A tryptophan set in a loop, directly after a glutamate and an aspartate, was the most distinctive residue of this site on an integron gene cassette protein from Xanthomonadales. The site also took in aromatic side chains on the strands and a short helix rich in leucine and lysine.

The target sequence was MGEYWFTSTLFEIEPGEDEEINPRRYGRQLAVWLKAKLEERGYRIEPAIAEDWGRCLICSREPFMLWVGCGNVVDYDAAQPGDAPPAKENVVWHCFSTAEIPLLKRLFKRPDTSFALSKLDEDLRTILSQEPKISLVAQP

The starting design, a 73-residue minibinder, was NLPGETYEERMKREYDGYKAIYDRLAARAIRAAEEVRARGDEAELDRVIDAYDAPLGEIAAKMRKFEMYPRMR

Predicted structure:
Amino acid sequence: MGEYWFTSTLFEIEPGEDEEINPRRYGRQLAVWLKAKLEERGYRIEPAIAEDWGRCLICSREPFMLWVGCGNVVDYDAAQPGDAPPAKENVVWHCFSTAEIPLLKRLFKRPDTSFALSKLDEDLRTILSQEPKISLVAQP
Amino acid sequence: NLPGETYEERMKREYDGYKAIYDRLAARAIRAAEEVRARGDEAELDRVIDAYDAPLGEIAAKMRKFEMYPRMR
Repeated sequence: MGEYWFTSTLFEIEPGEDEEINPRRYGRQLAVWLKAKLEERGYRIEPAIAEDWGRCLICSREPFMLWVGCGNVVDYDAAQPGDAPPAKENVVWHCFSTAEIPLLKRLFKRPDTSFALSKLDEDLRTILSQEPKISLVAQP
Repeated sequence: NLPGETYEERMKREYDGYKAIYDRLAARAIRAAEEVRARGDEAELDRVIDAYDAPLGEIAAKMRKFEMYPRMR
């Protein structure tokens, strides 16, 4: 499982974007961008799923769920309706790759996730590292 | 909210509720799948897996938000 934190000027915060899910929860343009980059590498990505923690990009549902989660780091103690959005260059973005096996399939069929997850992590790392406007940072 | 309950206390209470439901269904699912596997019917085993993994997945999705909030902070 790979996890990355980064800053970038690529991802605009759109007016009212955080009213759909939670205050201060952004990342619509990041999800669109990541979906496109993964599709360039051969993935078929379902439309992004908005969750109350961020956005989910499903890469595959069979033989197990392979997906990328993404969003911004949020200080929930400071998040309030009506606050001005942060300047885009001050947002810390977060994304990660993961595989989920449903309980019984995990116990009784034991699919091996390691190759698919390692490949997805490698693709994600490459996408983020090759973009000049993305700066990888330490976990905040 | 219960009176005097913090946000963290409410999140834990709600998580514990879903986890209790999940654990009950998971125990039933495991027993059903073990009985089918003992009979050696692989087609029936696949059907039992699919039948139980669907509702287990729905409950797990509700639990996931309580796990993901701290991670994405």

Every structure and outcome described here was computed, and none was measured in an experiment.

The binder had two helices followed by a loop. Both helices lay against target Leu103, Leu104, Leu107 and Phe108, with binder Asp53 hydrogen-bonded to the backbone there. Farther along, binder Arg64 paired with target Glu100, while binder Lys65 and Met68 met target Asp52 and Trp53, respectively. Each variant was made from the best design so far, the reference, and compared with it.

Applied to the starting design, Glu9→Gln and Glu67→Ala were predicted to favor binding. Position 9, in the first helix, had no steady contact before or after, and Ala67, in the loop, only grazed target Trp53. Elsewhere, binder Arg10 gained a hydrogen bond to target Asn22 and a salt bridge to target Asp52, against which binder Met11 now settled. Shedding negative charge may have eased the approach to this acidic loop, though neither replacement was tested alone. Both were carried forward.

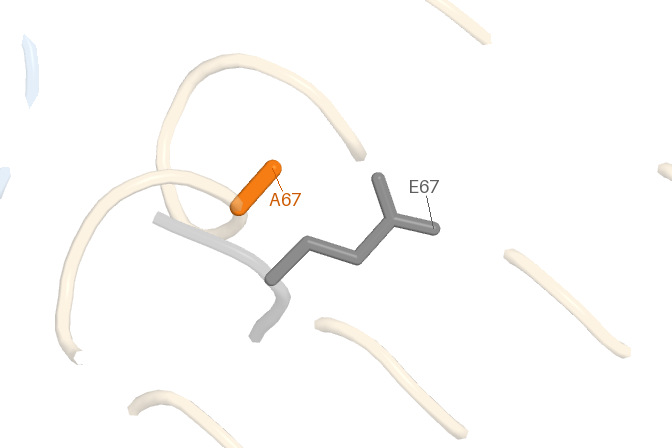
Glu67→Ala is shown with the old side chain gray and the new one orange; target residues, blue in the close-ups, were too distant to be drawn here. Throughout, dashed lines are the polar contacts of just the one model drawn; some don't hold up in repeat predictions, and the text doesn't count them.

For Glu35→Asp with Met72→Phe, the computed verdict was neutral. Neither position, in the first helix and the loop respectively, held a steady contact in the reference or the variant. Binder Ala67 gained packing against target Trp53, Trp67 and Phe96, but binder Arg10 and Met11 lost their new contacts, perhaps an even trade. The reference stayed.

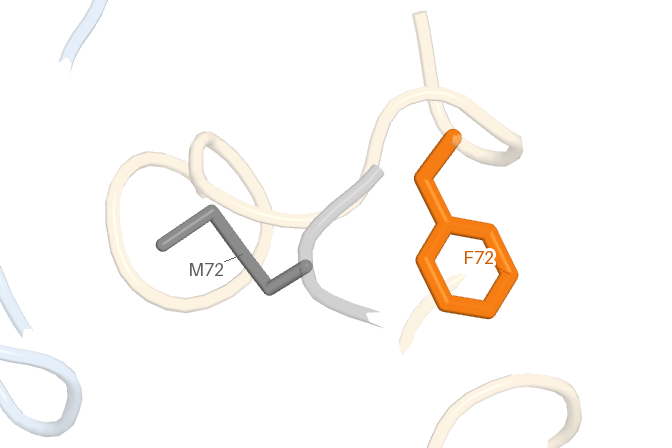
Met72→Phe is shown with the old binder laid onto the new pose and no target residue near enough to draw.

Owing to Ile30→Lys and Asp53→Phe, the modelled complex weakened greatly, and no reliable pose emerged. Binder Ile30 had rested against target Leu103 and Leu107, and binder Asp53 had hydrogen-bonded to the backbone of target Leu103, Leu104 and Lys105. A charge among leucines or a ring unable to accept those bonds could each have been responsible.

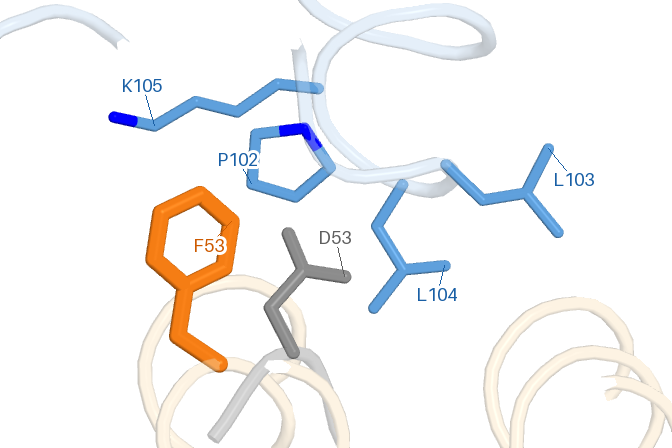
Asp53→Phe is shown beside target Pro102, Leu103, Leu104 and Lys105.

Introduced into the reference, Tyr7→Pro and Met72→Phe favored predicted binding. Binder Tyr7 had only brushed target Asn22 and Tyr76, whereas proline, which often suits the start of a helix, nestled against target Asn22 and Pro23. Binder Phe72 reached target Glu100, and binder Tyr69 picked up target Met1 and Glu3. The earlier neutral result with Phe72 hinted that the proline mattered, without isolating it. Both replacements entered the reference.

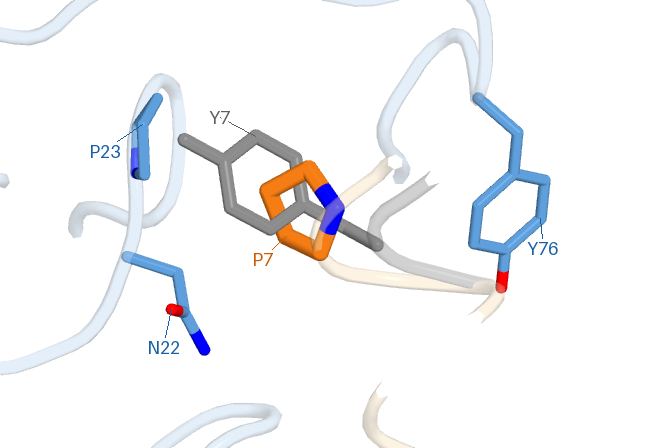
Tyr7→Pro is shown with target Asn22, Pro23 and Tyr76.

Asp53→Phe with Lys65→Tyr was judged a large predicted loss, and the binder could not be placed with confidence. In the second helix, binder Lys65 had held target Asp52 through packing, a salt bridge and a hydrogen bond between backbones. Tyrosine removed the charge, but Phe53 had already featured in a similar collapse, so the cost of Tyr65 remained unknown.

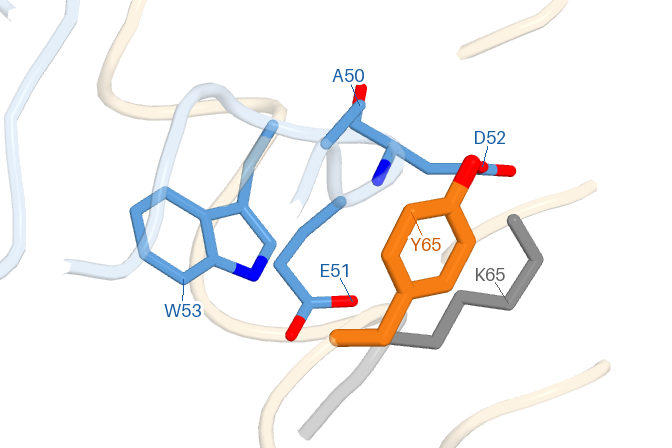
Lys65→Tyr is shown laid onto the earlier pose, beside target Ala50, Glu51, Asp52 and Trp53.

With Arg10→Lys and Tyr69→Phe, the complex was expected to be much weaker. Binder Lys10 kept neither of arginine's links to target Asn22 and Asp52, perhaps for want of the broad guanidinium group. Binder Tyr69 had touched target Met1, His94 and Phe96 and hydrogen-bonded to target Glu3, while phenylalanine merely skimmed target Trp53. The pose shifted, and the damage could not be assigned to either of these conservative replacements.

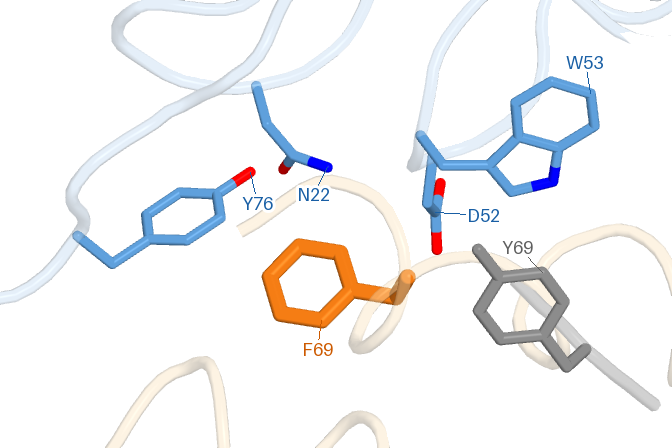
Tyr69→Phe is shown with target Asn22, Asp52, Trp53 and Tyr76, the old binder laid onto the new pose.

Applied alone, Met11→Leu strongly disfavored binding in the model. Methionine had reached from the first helix to target Asp52 and Trp53, but leucine found no lasting contact. The pose moved, and binder Pro7, Glu8 and Arg10 lost contacts too. Hydrophobicity was apparently not enough, and the position seemed to need methionine's long, flexible, unbranched chain.

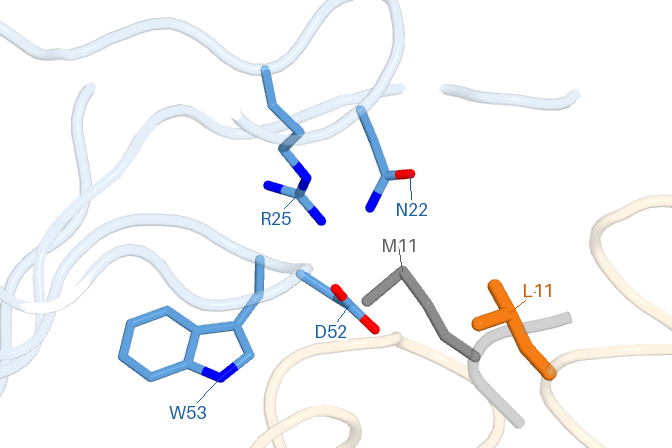
Met11→Leu is shown among target Asn22, Arg25, Asp52 and Trp53.

For Tyr52→Trp with Arg64→Ile, both in the second helix, the computed verdict was a heavy loss. Either ring at binder position 52 lay against target Leu104. Binder Arg64 had stretched along target Met65 and Trp67, with a backbone hydrogen bond to target Trp53 and a salt bridge to target Glu100. Isoleucine only touched that glutamate, in a shifted pose. The contacts pointed toward the lost arginine, although the pair did not isolate it.

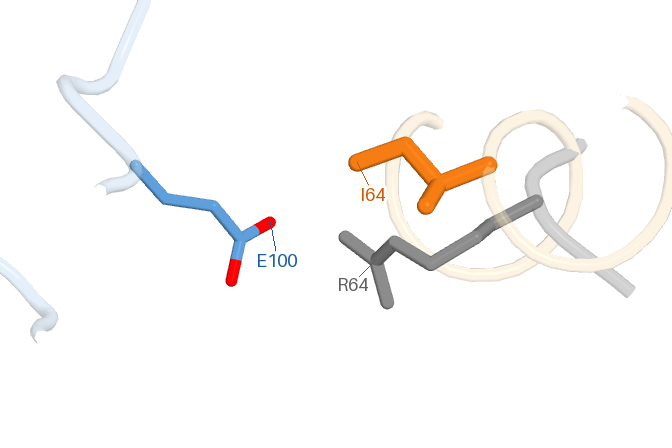
Arg64→Ile is shown with target Glu100, the old binder laid onto the new pose.

Owing to Tyr69→Pro, the modelled complex strengthened. This loop position gave up its hydrogen bond to target Glu3 and now sat against target Trp67 and Phe96. Binder Arg64 added a salt bridge to target Glu51, and binder Arg71 a hydrogen bond to target Thr98. Proline fits well against aromatic rings and restricts the backbone, so it may have both filled the spot and organized the loop. This variant became the reference.

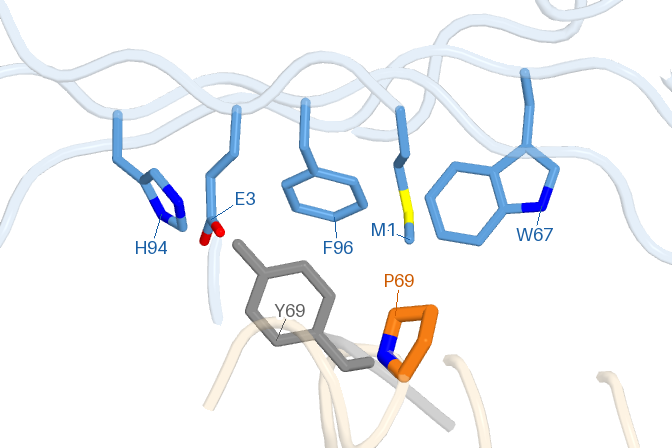
Tyr69→Pro is shown with target Met1, Glu3, Trp67, His94 and Phe96.

On that reference, Phe66→Leu was predicted to be neutral for binding. Phenylalanine, at the end of the second helix, had leaned on target Asp52, while leucine made only glancing contact with target Asp52 and Trp53. Binder Arg10 and Arg64 lost their respective links to target Asn22 and Glu51, yet the ring appeared dispensable. The replacement was not kept.

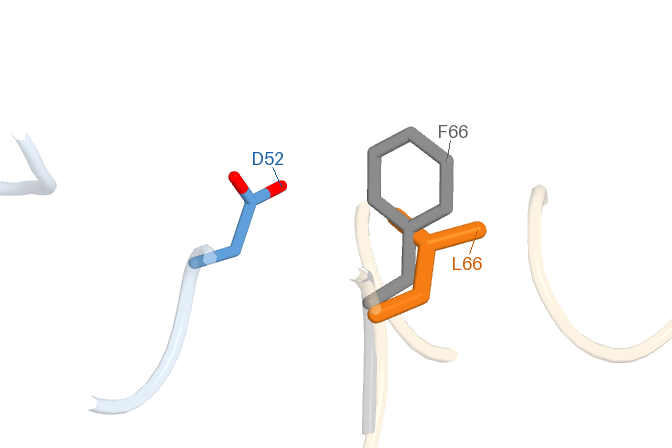
Phe66→Leu is shown next to target Asp52.

Ala29→Leu with Tyr52→Trp also drew a neutral prediction, leaving the reference unchanged. Both positions faced target Leu104, which tryptophan still covered but the new leucine hardly reached. Nearby packing was rearranged, with binder Tyr22 gaining target Leu103 and binder Ala33 losing target Leu104. Tolerance of tryptophan here added to the suspicion that Arg64→Ile had caused the earlier loss.

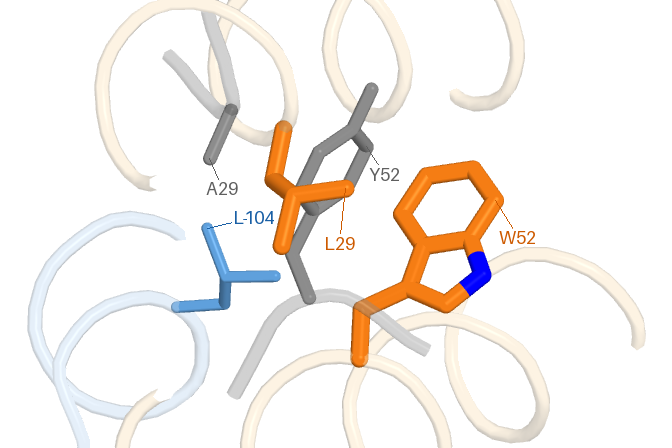
Tyr52→Trp and Ala29→Leu are shown with target Leu104.

Through Lys65→Leu and Phe66→Leu, the computed complex became far weaker. Binder Leu65 still touched target Asp52 but lacked the salt bridge and backbone hydrogen bond, and binder Leu66 had no steady partner. The pose shifted, and binder Arg10 let go of target Asn22 and Asp52. Since Phe66→Leu alone had been neutral, removing the lysine was the likely cause, at least in this combination.

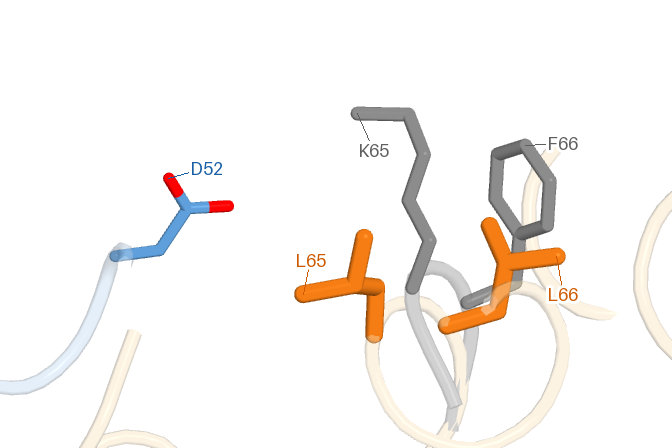
Lys65→Leu and Phe66→Leu are shown with target Asp52, the old binder laid onto the new pose.

Made on its own, Asp53→Met was predicted to disfavor binding severely. Methionine lay against target Pro102 and Lys105, but the hydrogen bonds to the backbone of target Leu103, Leu104 and Lys105 were gone. The first turn of a helix exposes backbone amides and carries a partial positive charge. The binder's aspartate had probably capped that turn, which a nonpolar side chain could not do.

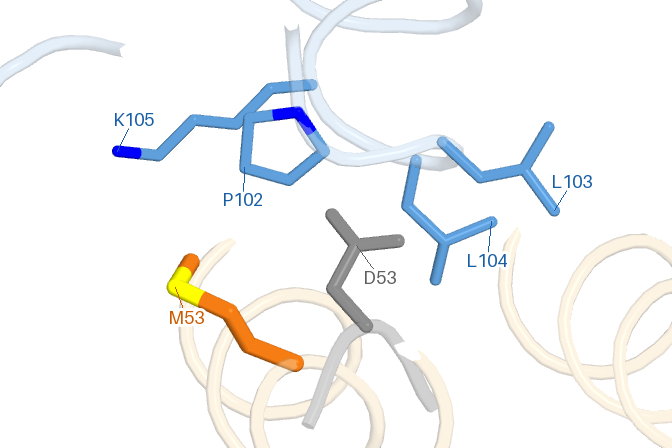
Asp53→Met is shown beside target Pro102, Leu103, Leu104 and Lys105.

For Ala29→Gln with Asp53→Asn, the verdict was a large predicted loss, with no trustworthy pose. Asparagine kept aspartate's size but not its charge, which could have spoiled the cap. However, glutamine also put a longer, polar chain where binder Ala29 had fitted against target Leu104, so the effects could not be separated.

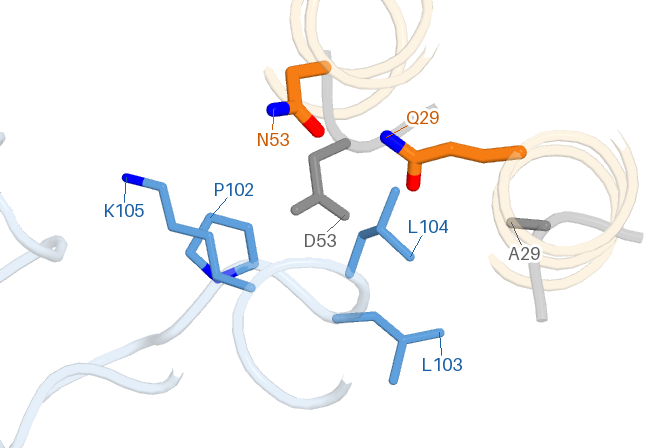
Asp53→Asn and Ala29→Gln are shown with target Pro102, Leu103, Leu104 and Lys105.

Owing to Pro7→Tyr and Phe66→Asn, the modelled complex weakened. Binder Pro7 touched target Asn22, Pro23 and Tyr76 only lightly in this reference, and tyrosine actually engaged them more fully, hydrogen-bonding to the last. Binder Asn66, however, scarcely met target Asp52, binder Glu14 came close to that like charge, and binder Met11 left target Trp53. These changes may have outweighed the local gain, whichever replacement brought them about.

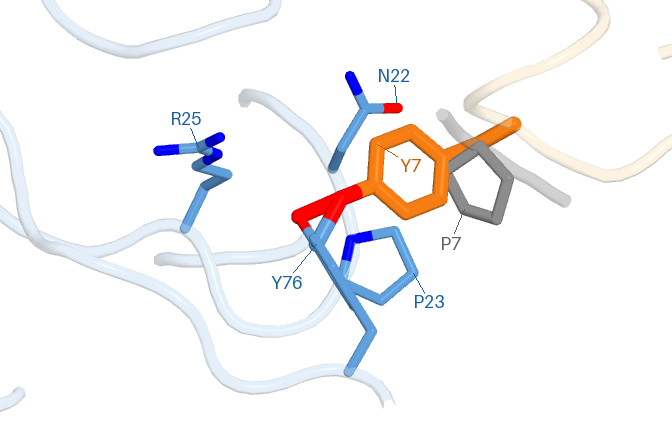
Pro7→Tyr is shown with target Asn22, Pro23, Arg25 and Tyr76.

Applied to the reference, Met11→Asn disfavored predicted binding. Asparagine stayed against target Asp52 but lost target Trp53. The setback was milder than with leucine, which had held neither, and both results suggested that reaching the tryptophan took a longer side chain.

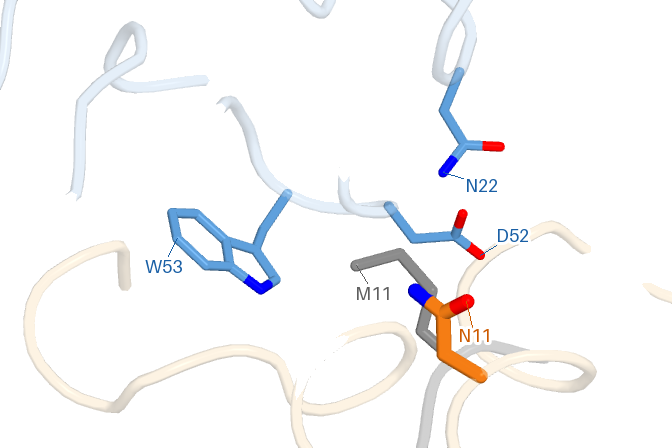
Met11→Asn is shown with target Asn22, Asp52 and Trp53.

Pro7→Trp with Met68→Gln came out as a computed loss. Binder Trp7 found packing against target Asn22 and Pro23. Binder Met68 had been lodged among target Trp53, His94 and Phe96, where glutamine made no stable contact, and neighboring binder Pro69 slipped off target Trp67. A polar amide plausibly suited that aromatic cluster poorly, though the change at position 7 may have contributed.

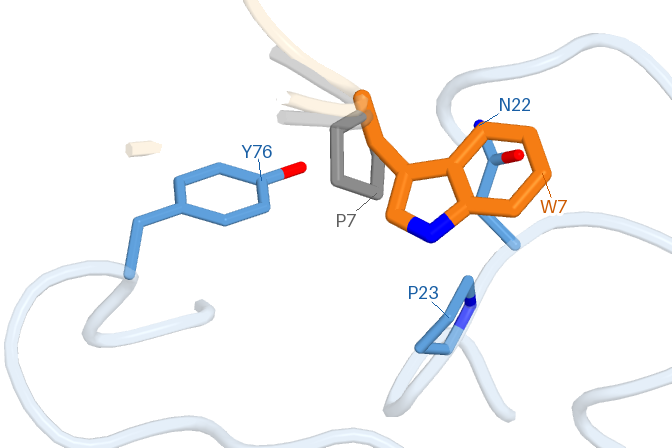
Pro7→Trp is shown with target Asn22, Pro23 and Tyr76.

With Leu56→Arg and Met68→Phe, the complex was predicted to weaken sharply. Binder Arg56, in the second helix, still touched target Leu103, but binder Asp53 lost its hydrogen bond to that residue's backbone. Binder Phe68 met target Trp67 in place of methionine's partners, and binder Pro69 lost that tryptophan. Either a charge beside the cap or a rigid ring in the loop could have explained the result.

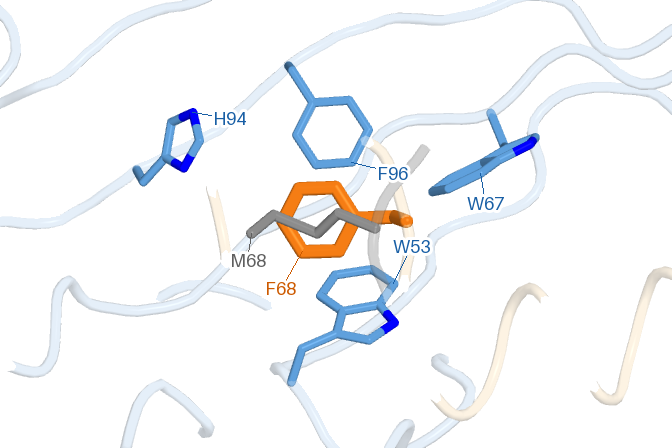
Met68→Phe is shown with target Trp53, Trp67, His94 and Phe96.

Introduced alone, Lys65→Arg was computed to disfavor binding. Arginine preserved the salt bridge and backbone hydrogen bond with target Asp52, but its packing moved to target Glu51, which lost its salt bridge to binder Arg64. Binder Arg71 and Phe72 also lost contacts with target Thr98 and Glu3, respectively. The charge was the same, so the bulkier head group presumably unsettled its neighbors.

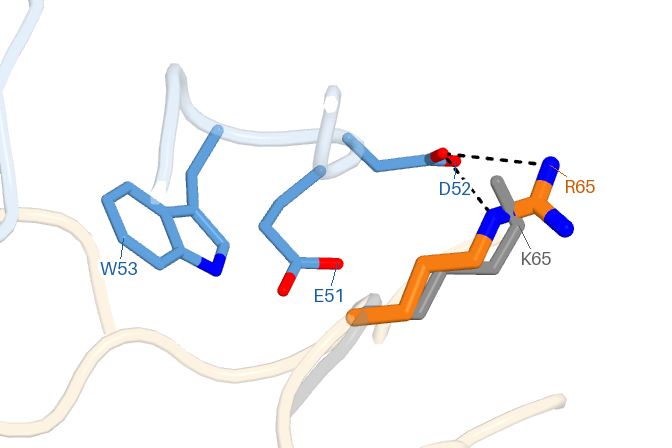
Lys65→Arg is shown with target Glu51, Asp52 and Trp53.

The best design overall carried Tyr7→Pro, Glu9→Gln, Glu67→Ala, Tyr69→Pro and Met72→Phe. It was predicted to bind far better than the start, with a confidently modelled interface.

Its sequence was NLPGETPEQRMKREYDGYKAIYDRLAARAIRAAEEVRARGDEAELDRVIDAYDAPLGEIAAKMRKFAMPPRFR

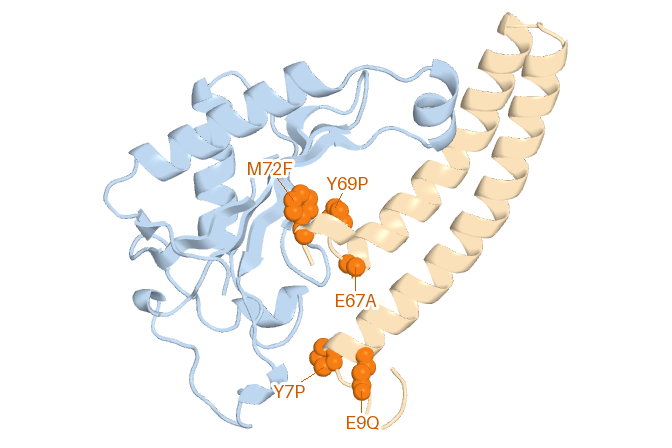
The whole final complex is shown with the target pale blue, the binder pale orange and the side chains that differ from the start as orange spheres.

At the target's short helix, the predictions favored an aspartate at binder position 53 to cap the exposed backbone, and every variant lacking it fared far worse. Around it, binder Ala29, Ile30, Ala33, Ile49, Tyr52 and Leu56 covered the target's leucines and Phe108, with some room for larger hydrophobic residues at 29 and 52. Binder Glu42 and Asp46 paired with target Lys109 but were never varied.

At the target's acidic loop and aromatic strands, the predictions favored positive charge and flexible packing. Binder Arg10 and Lys65 held target Asp52, and binder Arg64 bridged target Glu51 and Glu100. Methionines at binder positions 11 and 68 flanked target Trp53, and a proline at 69 met target Trp67 and Phe96. Single replacements supported the choices at 11, 53, 65 and 69, while the case for the arginines, Met68 and Pro7 of the binder rested on paired changes. The things to avoid appeared to be acidic side chains near target Asp52, new charges against the target's leucines, and shorter, branched or polar substitutes for the methionines. Even close relatives, leucine at binder position 11 or arginine at 65, lowered predicted binding.